A binder at this site had to cover exposed aromatic side chains on a helix while also accommodating an aspartate among them and a neighboring loop rich in arginine and lysine. The target was an exonuclease domain-containing protein from Parvularculaceae, and the binder was a 74-residue minibinder.

Target sequence: MVSRCTAVSVLKDIAFIDLEASGLSARSWPIEVGWCFANGGVQAMLIKPAPEWSFDDWSAEAETLHGVSPEMLDKDGVEPKEACEKLNAALAGKIIYSDAPDWDGFWLYRLFQAGRKRQRFIVSDLASLLRSVPPDKIGPLVTAAELRAPRRHRAAPDVMHMRMLYELAASGY

Starting binder: RARLARIARFYLREFGGGREFDLDEVLDEYERFFEENDNNEKFKFEDEDDEPTEDEQQFALFYFLEELLERLNQ

Modelled complex:
């Protein structure tokens, strides 16, 4: 059995990212971003709505899942430009994975457009890290990861869930 | 190239309203758009350098697709 320490040593500078959004429309926008490194702590930020983002694209169904209100964003959110700066500082030059890279890539585009900063990292598909898992082991792996690091439809727990999937896969679970 | 095709496929599938697109033609139009707007300040933000990178091309592609669909919905 490959130890967790051994797996971390081999795959340095791997990070996981997740975004939560106002909804799934073409004009939807990010409300929260989180990331963690395979061997580091978890970071997350609520994002203060940019002036050009409309609450016409605010989904009540999405809010039911993530539990973030517009008032929380206004009070506790980080300005889009600051969020972009923090993401670039943390993630530039790293290999970044998401379990929904198309959607997260789209919402990162929306964030960096509003923050008027160049995105200095590329998000790749988490599935590429899981290719070594036999197909009949995927279900049990996902179940174990859910039990140990449940998804909560919030950025921090959801990146920890992705990290747990990676850790279990790397350990030969 | 393959990443740009994946992004374009995703965007057009989710937001294209059921229209069929020739992906190669879309990417050819994107490349022309990108070349014509290489020094356009819309794609140059604070702390920009002069050389295009994969992240700049990805950003420009999303912008192009957004403009494309807005034109088609008129």
């Amino acid at each position: 059995m490959v130890s967790r320490c051994t797996a971390v040593s081999v795959l340095k500078d791997i990070a996981f990212i997740d975004l939560e959004a106002s909804g799934l429309s073409a004009r939807s926008w990010p409300i929260e971003v989180g990331w963690c490194f395979a061997n580091g702590g978890v970071q997350a930020m609520l994002i203060k709505p940019a002036p050009e983002w409309s609450f016409d694209d605010w989904s009540a169904e999405a809010e039911t899942l993530h539990g973030v209100s517009p008032e929380m964003l206004d009070k506790d959110g980080v300005e889009p430009k600051e969020a972009c700066e923090k993401l670039n500082a943390a993630l530039a030059g790293k290999i970044i994975y998401s379990d929904a890279p198309d959607w997260d890539g789209f919402w990162l585009y929306r964030l960096f457009q509003a923050g008027r900063k160049r995105q200095r990292f590329i998000v790749s598909d988490l599935a590429s890290l899981l290719r070594s898992v036999p197909p009949d082991k995927i279900g049990p792996l996902v179940t174990a990861a859910e039990l140990r690091a449940p998804r909560r439809h919030r950025a921090a727990p959801d990146v920890m869930h992705m990290r747990m999937l990676y850790e279990l896969a790397a350990s030969g679970y | 190239r393959a990443r740009l095709a994946r992004i374009a496929r995703f965007y057009l599938r989710e937001f294209g309203g059921g229209r069929e697109f020739d992906l190669d033609e879309v990417l050819d139009e994107y490349e022309r758009f990108f070349e014509e707007n290489d020094n356009n300040e819309k794609f140059k933000f604070e702390d920009e350098d002069d050389e295009p990178t994969e992240d700049e091309q990805q950003f420009a592609l999303f912008y192009f697709l957004e403009e494309l669909l807005e034109r088609l919905n008129q």

All structures and binding changes were computed from a model of each variant's interface, and none was measured.

## F59L

With F59L in place, predicted binding was far weaker than for the starting design. In binder helix 4, F59 had rested against target Y109, F112 and Q113, whereas leucine reached only Y109. The smaller side chain probably left this patch underfilled, although polar contacts elsewhere also shifted.

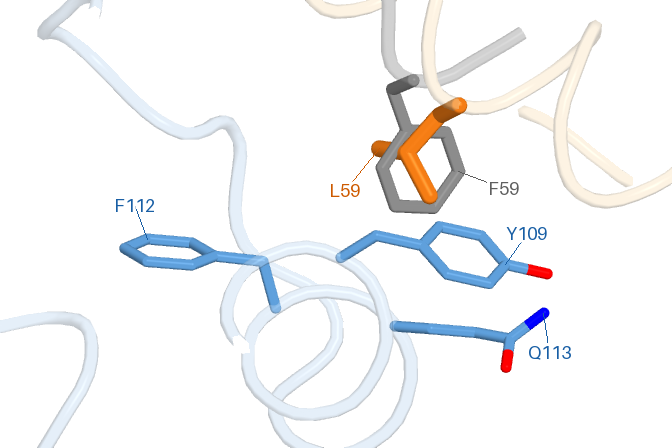
F59L beside target Y109, F112 and Q113, with the old side chain gray, the new one orange and target residues blue. Here and below, any dashes link polar atoms that lie close in one sampled model; the description keeps to bonds found in a majority of the models.

## F10E/Y11P

In the F10E/Y11P mutant, the modelled bond with the target was much weaker than at the start. In binder helix 1, F10 had touched target D102 and W103, and Y11 had touched target F106. The mutant could not be placed reliably. Proline may have disturbed the helix, but the swaps' effects could not be separated.

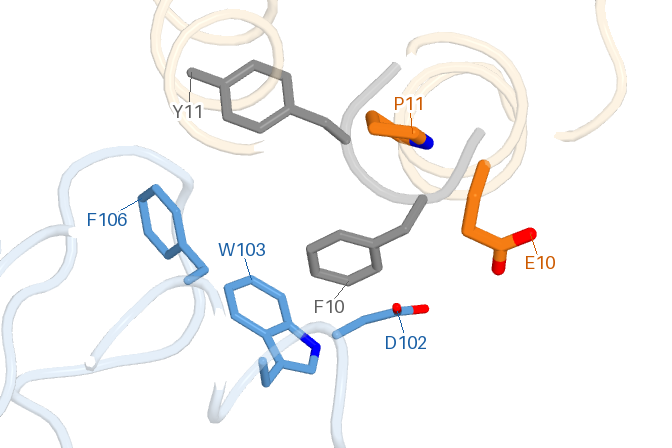
F10E/Y11P with target D102, W103 and F106.

## F10Y

After F10Y, predicted affinity was far lower than the starting design's. Tyrosine kept the contacts with target D102 and W103 and added F106, so the contacts did not explain the drop. Its hydroxyl may have been costly to bury.

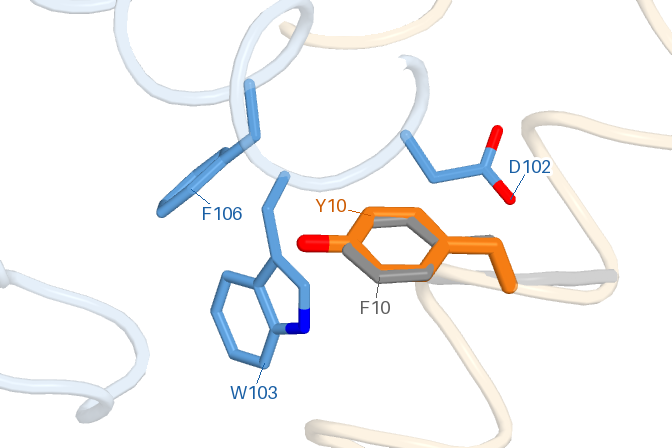
F10Y near target D102, W103 and F106.

## F59Y/F62V

After F59Y/F62V, the binder was expected to show a large loss in affinity relative to the start. Y59 lost target F112, and V62, also in helix 4, kept target Y109 but gave up G105 and F106. Binder E66 lost its hydrogen bond to target Y109 too. Thinner coverage of the target helix was a plausible cause.

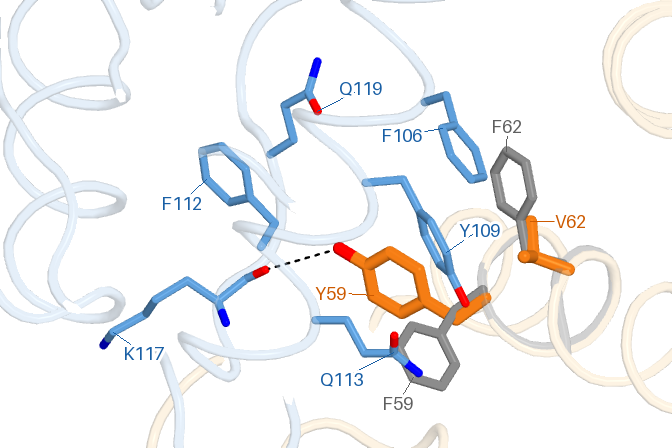
F59Y/F62V with target F106, Y109, F112 and Q113, the old binder overlaid on the new pose.

## F15N/D55A

For F15N/D55A, computed affinity decreased relative to the start. F15 in binder helix 1 had spanned target S25, A26, W103 and F106, while asparagine met only A26, hydrogen bonding to its backbone. In helix 4, D55A removed a salt bridge to target R118. Either swap could have contributed.

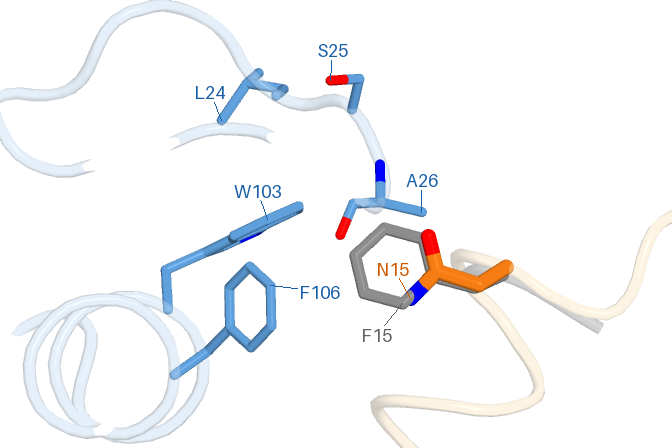
F15N among target L24, S25, A26, W103 and F106.

## F10E/F45D

Predicted binding after F10E/F45D deteriorated sharply from the start, and no dependable arrangement of the complex emerged. The swaps removed the ring lying against target D102 and W103, along with a loop ring that had only grazed target R118. Neither could be blamed alone.

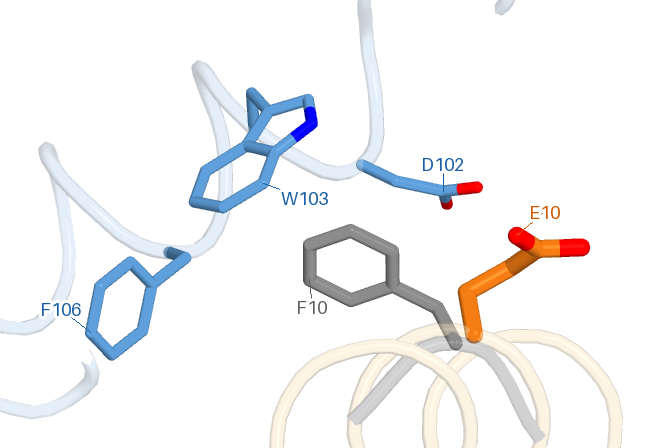
F10E overlaid on the earlier pose, with target D102, W103 and F106.

## F15L

With F15L in place, modelled binding was far weaker than for the starting design. Leucine retained target A26 and F106 but lost S25 and W103. Hydrophobicity alone seemed insufficient where a broad ring had bridged a target loop and helix.

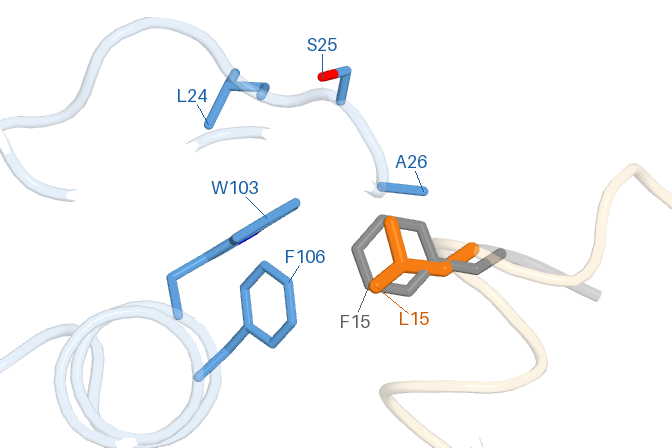
F15L with target L24, S25, A26, W103 and F106.

## E14K/E48Y

In the E14K/E48Y mutant, the predicted bond was about as strong as at the start. Position 14 in binder helix 1 leaned on target W103 with either charge. In the binder loop, E48 had brushed target R120, while tyrosine lay against R118. Neither swap was kept.

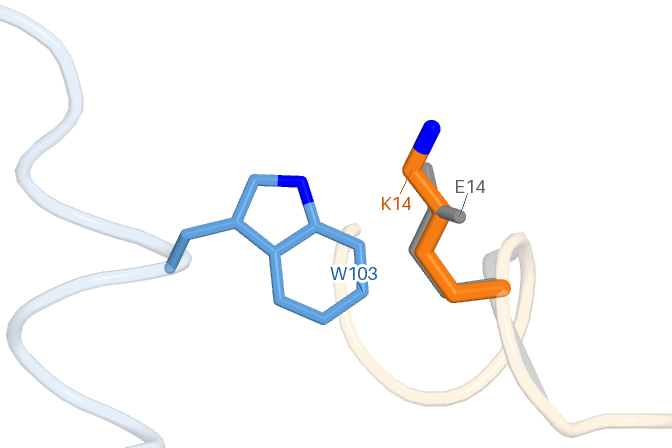
E14K next to target W103.

## F15A

After F15A, computed affinity was much lower than the starting design's. Alanine hardly reached target A26 and lost S25, W103 and F106 altogether. As with leucine and asparagine, it apparently could not fill the ring's space.

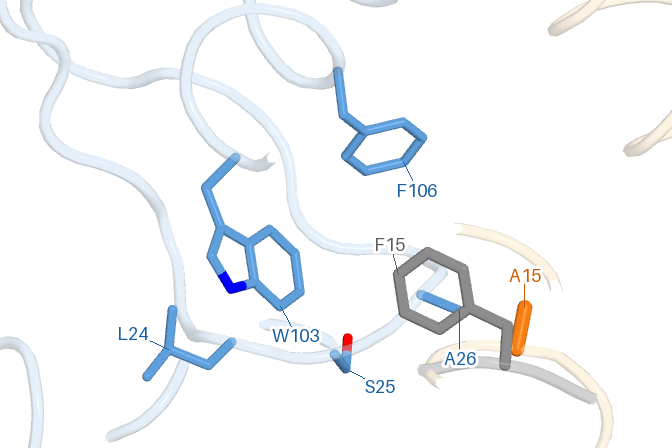
F15A facing target L24, S25, A26, W103 and F106.

## F10A

After F10A, the binder showed a large predicted loss in affinity against the start. Alanine removed the ring that had met target D102 and W103, and the complex had no trustworthy pose. This suggested that the starting interface leaned heavily on F10.

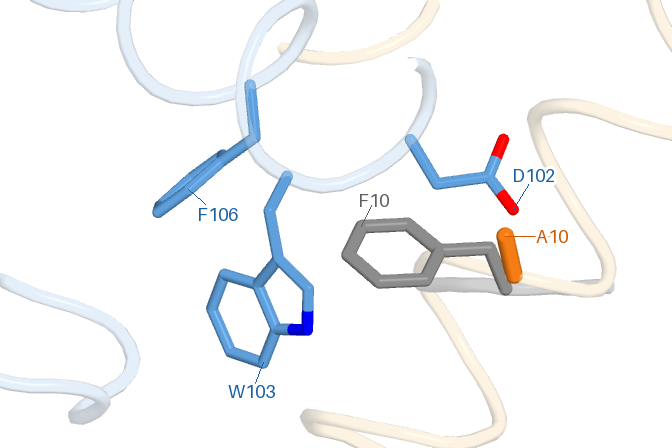
F10A overlaid on the earlier pose, with target D102, W103 and F106.

## F62M

For F62M, modelled affinity decreased relative to the start. Methionine still touched target G105, F106 and Y109, so the contacts alone gave no explanation. A flexible chain may have fitted this surface less snugly than a flat ring.

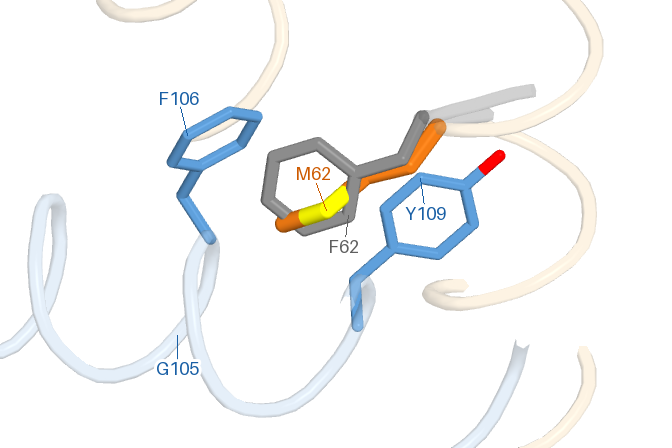
F62M against target G105, F106 and Y109.

## E14F

Predicted binding after E14F remained comparable to the start. Phenylalanine sat against target W103 just as glutamate had, and pairing the rings brought no evident benefit. The starting binder stayed the best design so far.

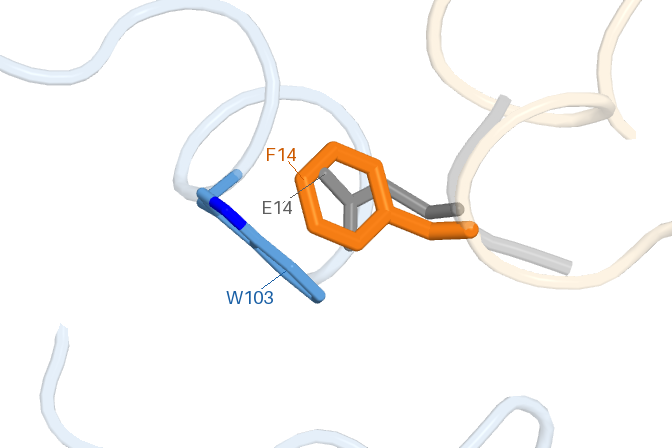
E14F beside target W103.

## N39V

With N39V in place, predicted binding was stronger than for the starting design. Neither residue at this position in binder helix 3 touched the target steadily, so the effect was probably indirect, perhaps through repositioning of the following loop. Binder N40 gained a hydrogen bond to target R118, E46 paired its backbone with that of target R116, and D47 settled against target K117. Binder T53, D55 and E56 lost interactions with target R118. N39V was carried forward.

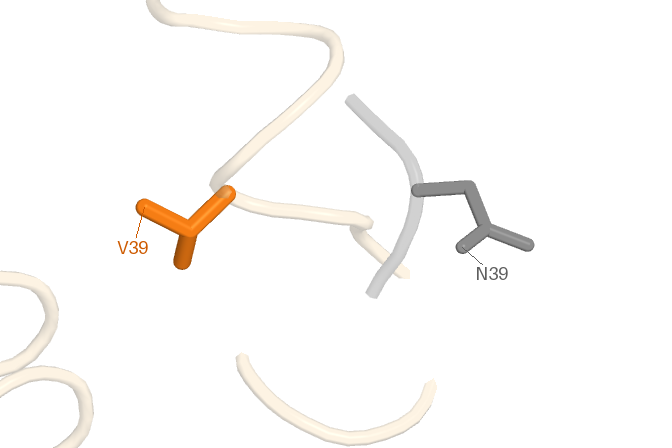
N39V with the old binder overlaid on the new pose and no target residue near enough to draw.

## E46S

In the E46S mutant, the modelled bond was about as strong as in the N39V design. This binder loop position lost its packing and salt bridge with target K81, but kept the backbone pairing with target R116 and added a hydrogen bond to that backbone. The salt bridge seemed replaceable, and the swap was not kept.

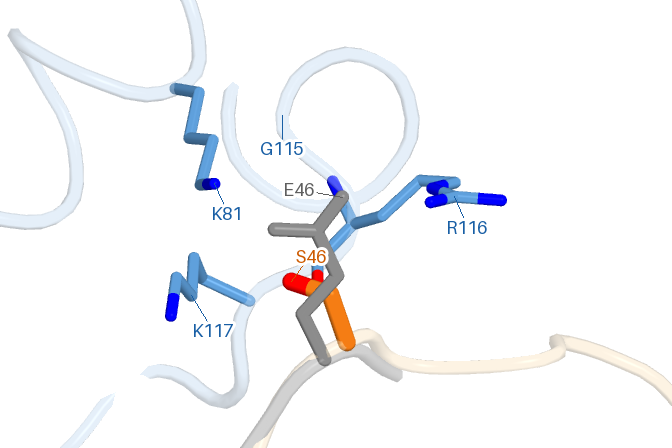
E46S near target K81, G115, R116 and K117.

## E14N/D55A

After E14N/D55A, predicted affinity was higher than for the best design so far. N14 still touched target W103, and A55 still touched target Q119 and I122, leaving no obvious local explanation. Elsewhere, binder F59 regained target F112 and the backbone of binder E48 bonded to target R120, while binder D47 lost a salt bridge to target K117. Both swaps were carried forward, their separate effects unknown.

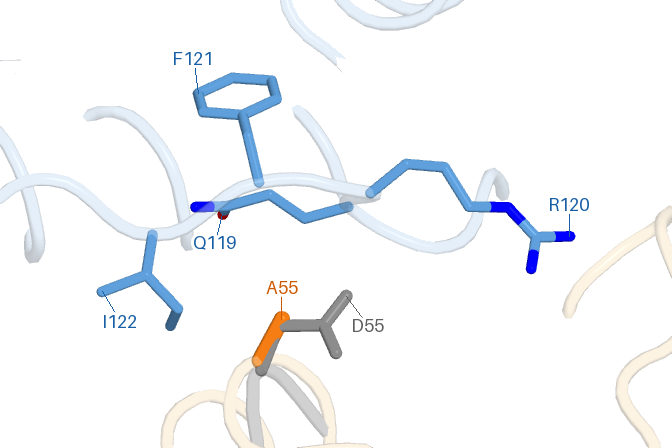
D55A alongside target Q119, R120, F121 and I122.

## E56D

After E56D, the binder was expected to gain affinity over the best design so far. The shorter acid in helix 4 kept the salt bridge to target R118, perhaps with less flexibility to give up. Binder D47 recovered its salt bridge to target K117, although binder F10 lost contact with target F106 and E48 lost its bond to target R120. E56D was carried forward.

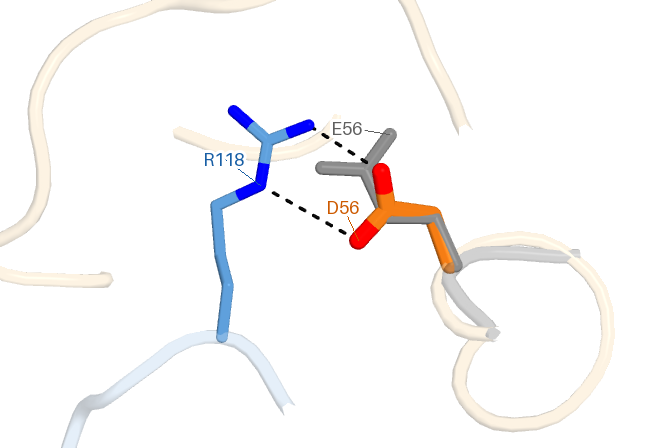
E56D with target R118.

## K44E/F59Q

For K44E/F59Q, computed affinity decreased relative to the best design so far. Binder loop position 44 lost its backbone hydrogen bond to target R116. Q59 left target Y109, F112 and Q113 for Q119, bonding to its backbone. Lost ring packing would fit the other swaps at 59, but K44E may have shared the cost.

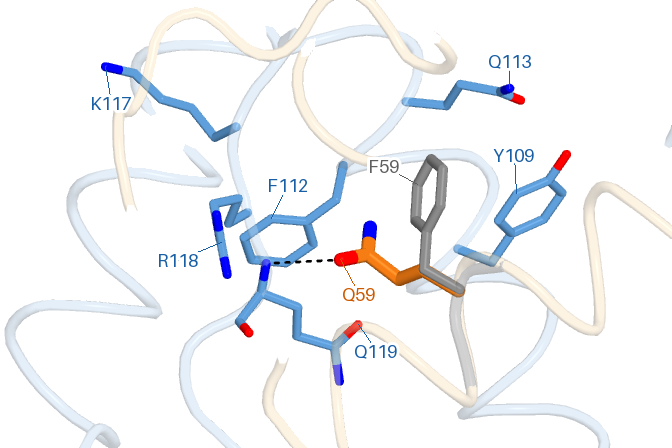
F59Q among target Y109, F112, Q113 and Q119.

## F10D/Y11Q

Predicted binding after F10D/Y11Q remained comparable to the best design so far. D10 lost target W103 and sat near the like charge of target D102, which lost its salt bridge with binder R6. However, Q11 kept target F106 and hydrogen bonded to the D102 backbone, binder N14 also bonded to D102, and binder E66 paired with target R110. These polar contacts may have offset the missing rings in this background. The swaps were not kept.

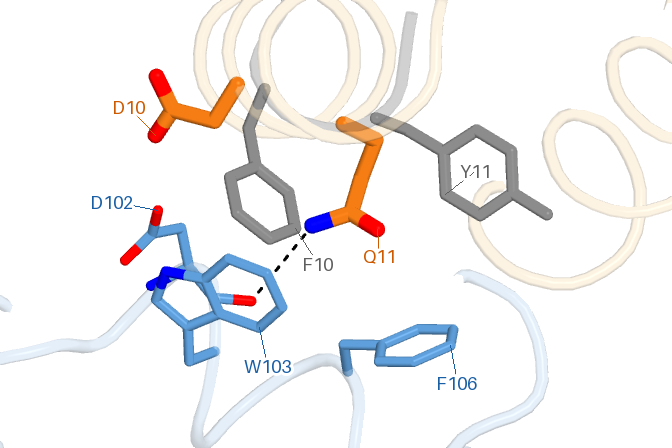
F10D/Y11Q with target D102, W103 and F106.

## What the predictions favored

The best design overall was E14N/N39V/D55A/E56D, with a confidently modelled interface and predicted binding far stronger than at the start.

Final binder: RARLARIARFYLRNFGGGREFDLDEVLDEYERFFEENDVNEKFKFEDEDDEPTEADQQFALFYFLEELLERLNQ

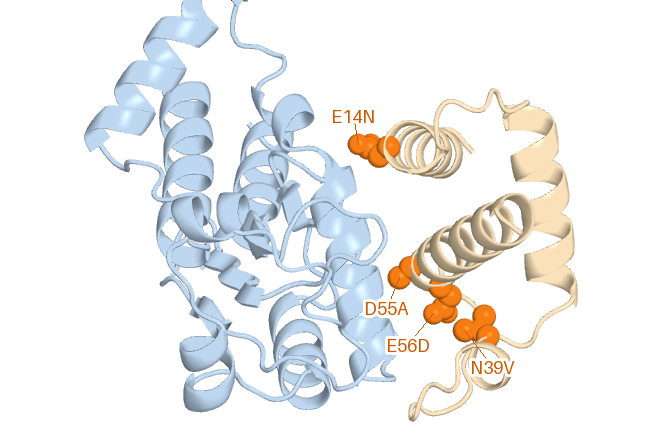
The final complex, with the target pale blue, the binder pale orange and side chains differing from the start as orange spheres.

The predictions favored phenylalanine at binder positions 15, 59 and 62, covering the target's aromatic face from W103 to F112. Every mutant with a smaller, more flexible or more polar residue there fared worse. Binder F10 and Y11 were also safest retained, though the polar D10/Q11 pair was tolerated in the improved design.

Along the target's basic loop, R116 to R120, the favored design combined backbone hydrogen bonds with short acids at binder positions 47, 50 and 56. Valine at 39 helped without steady contact, and asparagine at 14 with alanine at 55 helped as a pair. Binder positions 14, 46 and 48 accepted varied chemistry, and extra rings at 14 or 48 brought no clear gain. Above all, the predictions argued against trimming the central rings, even in exchange for a new hydrogen bond.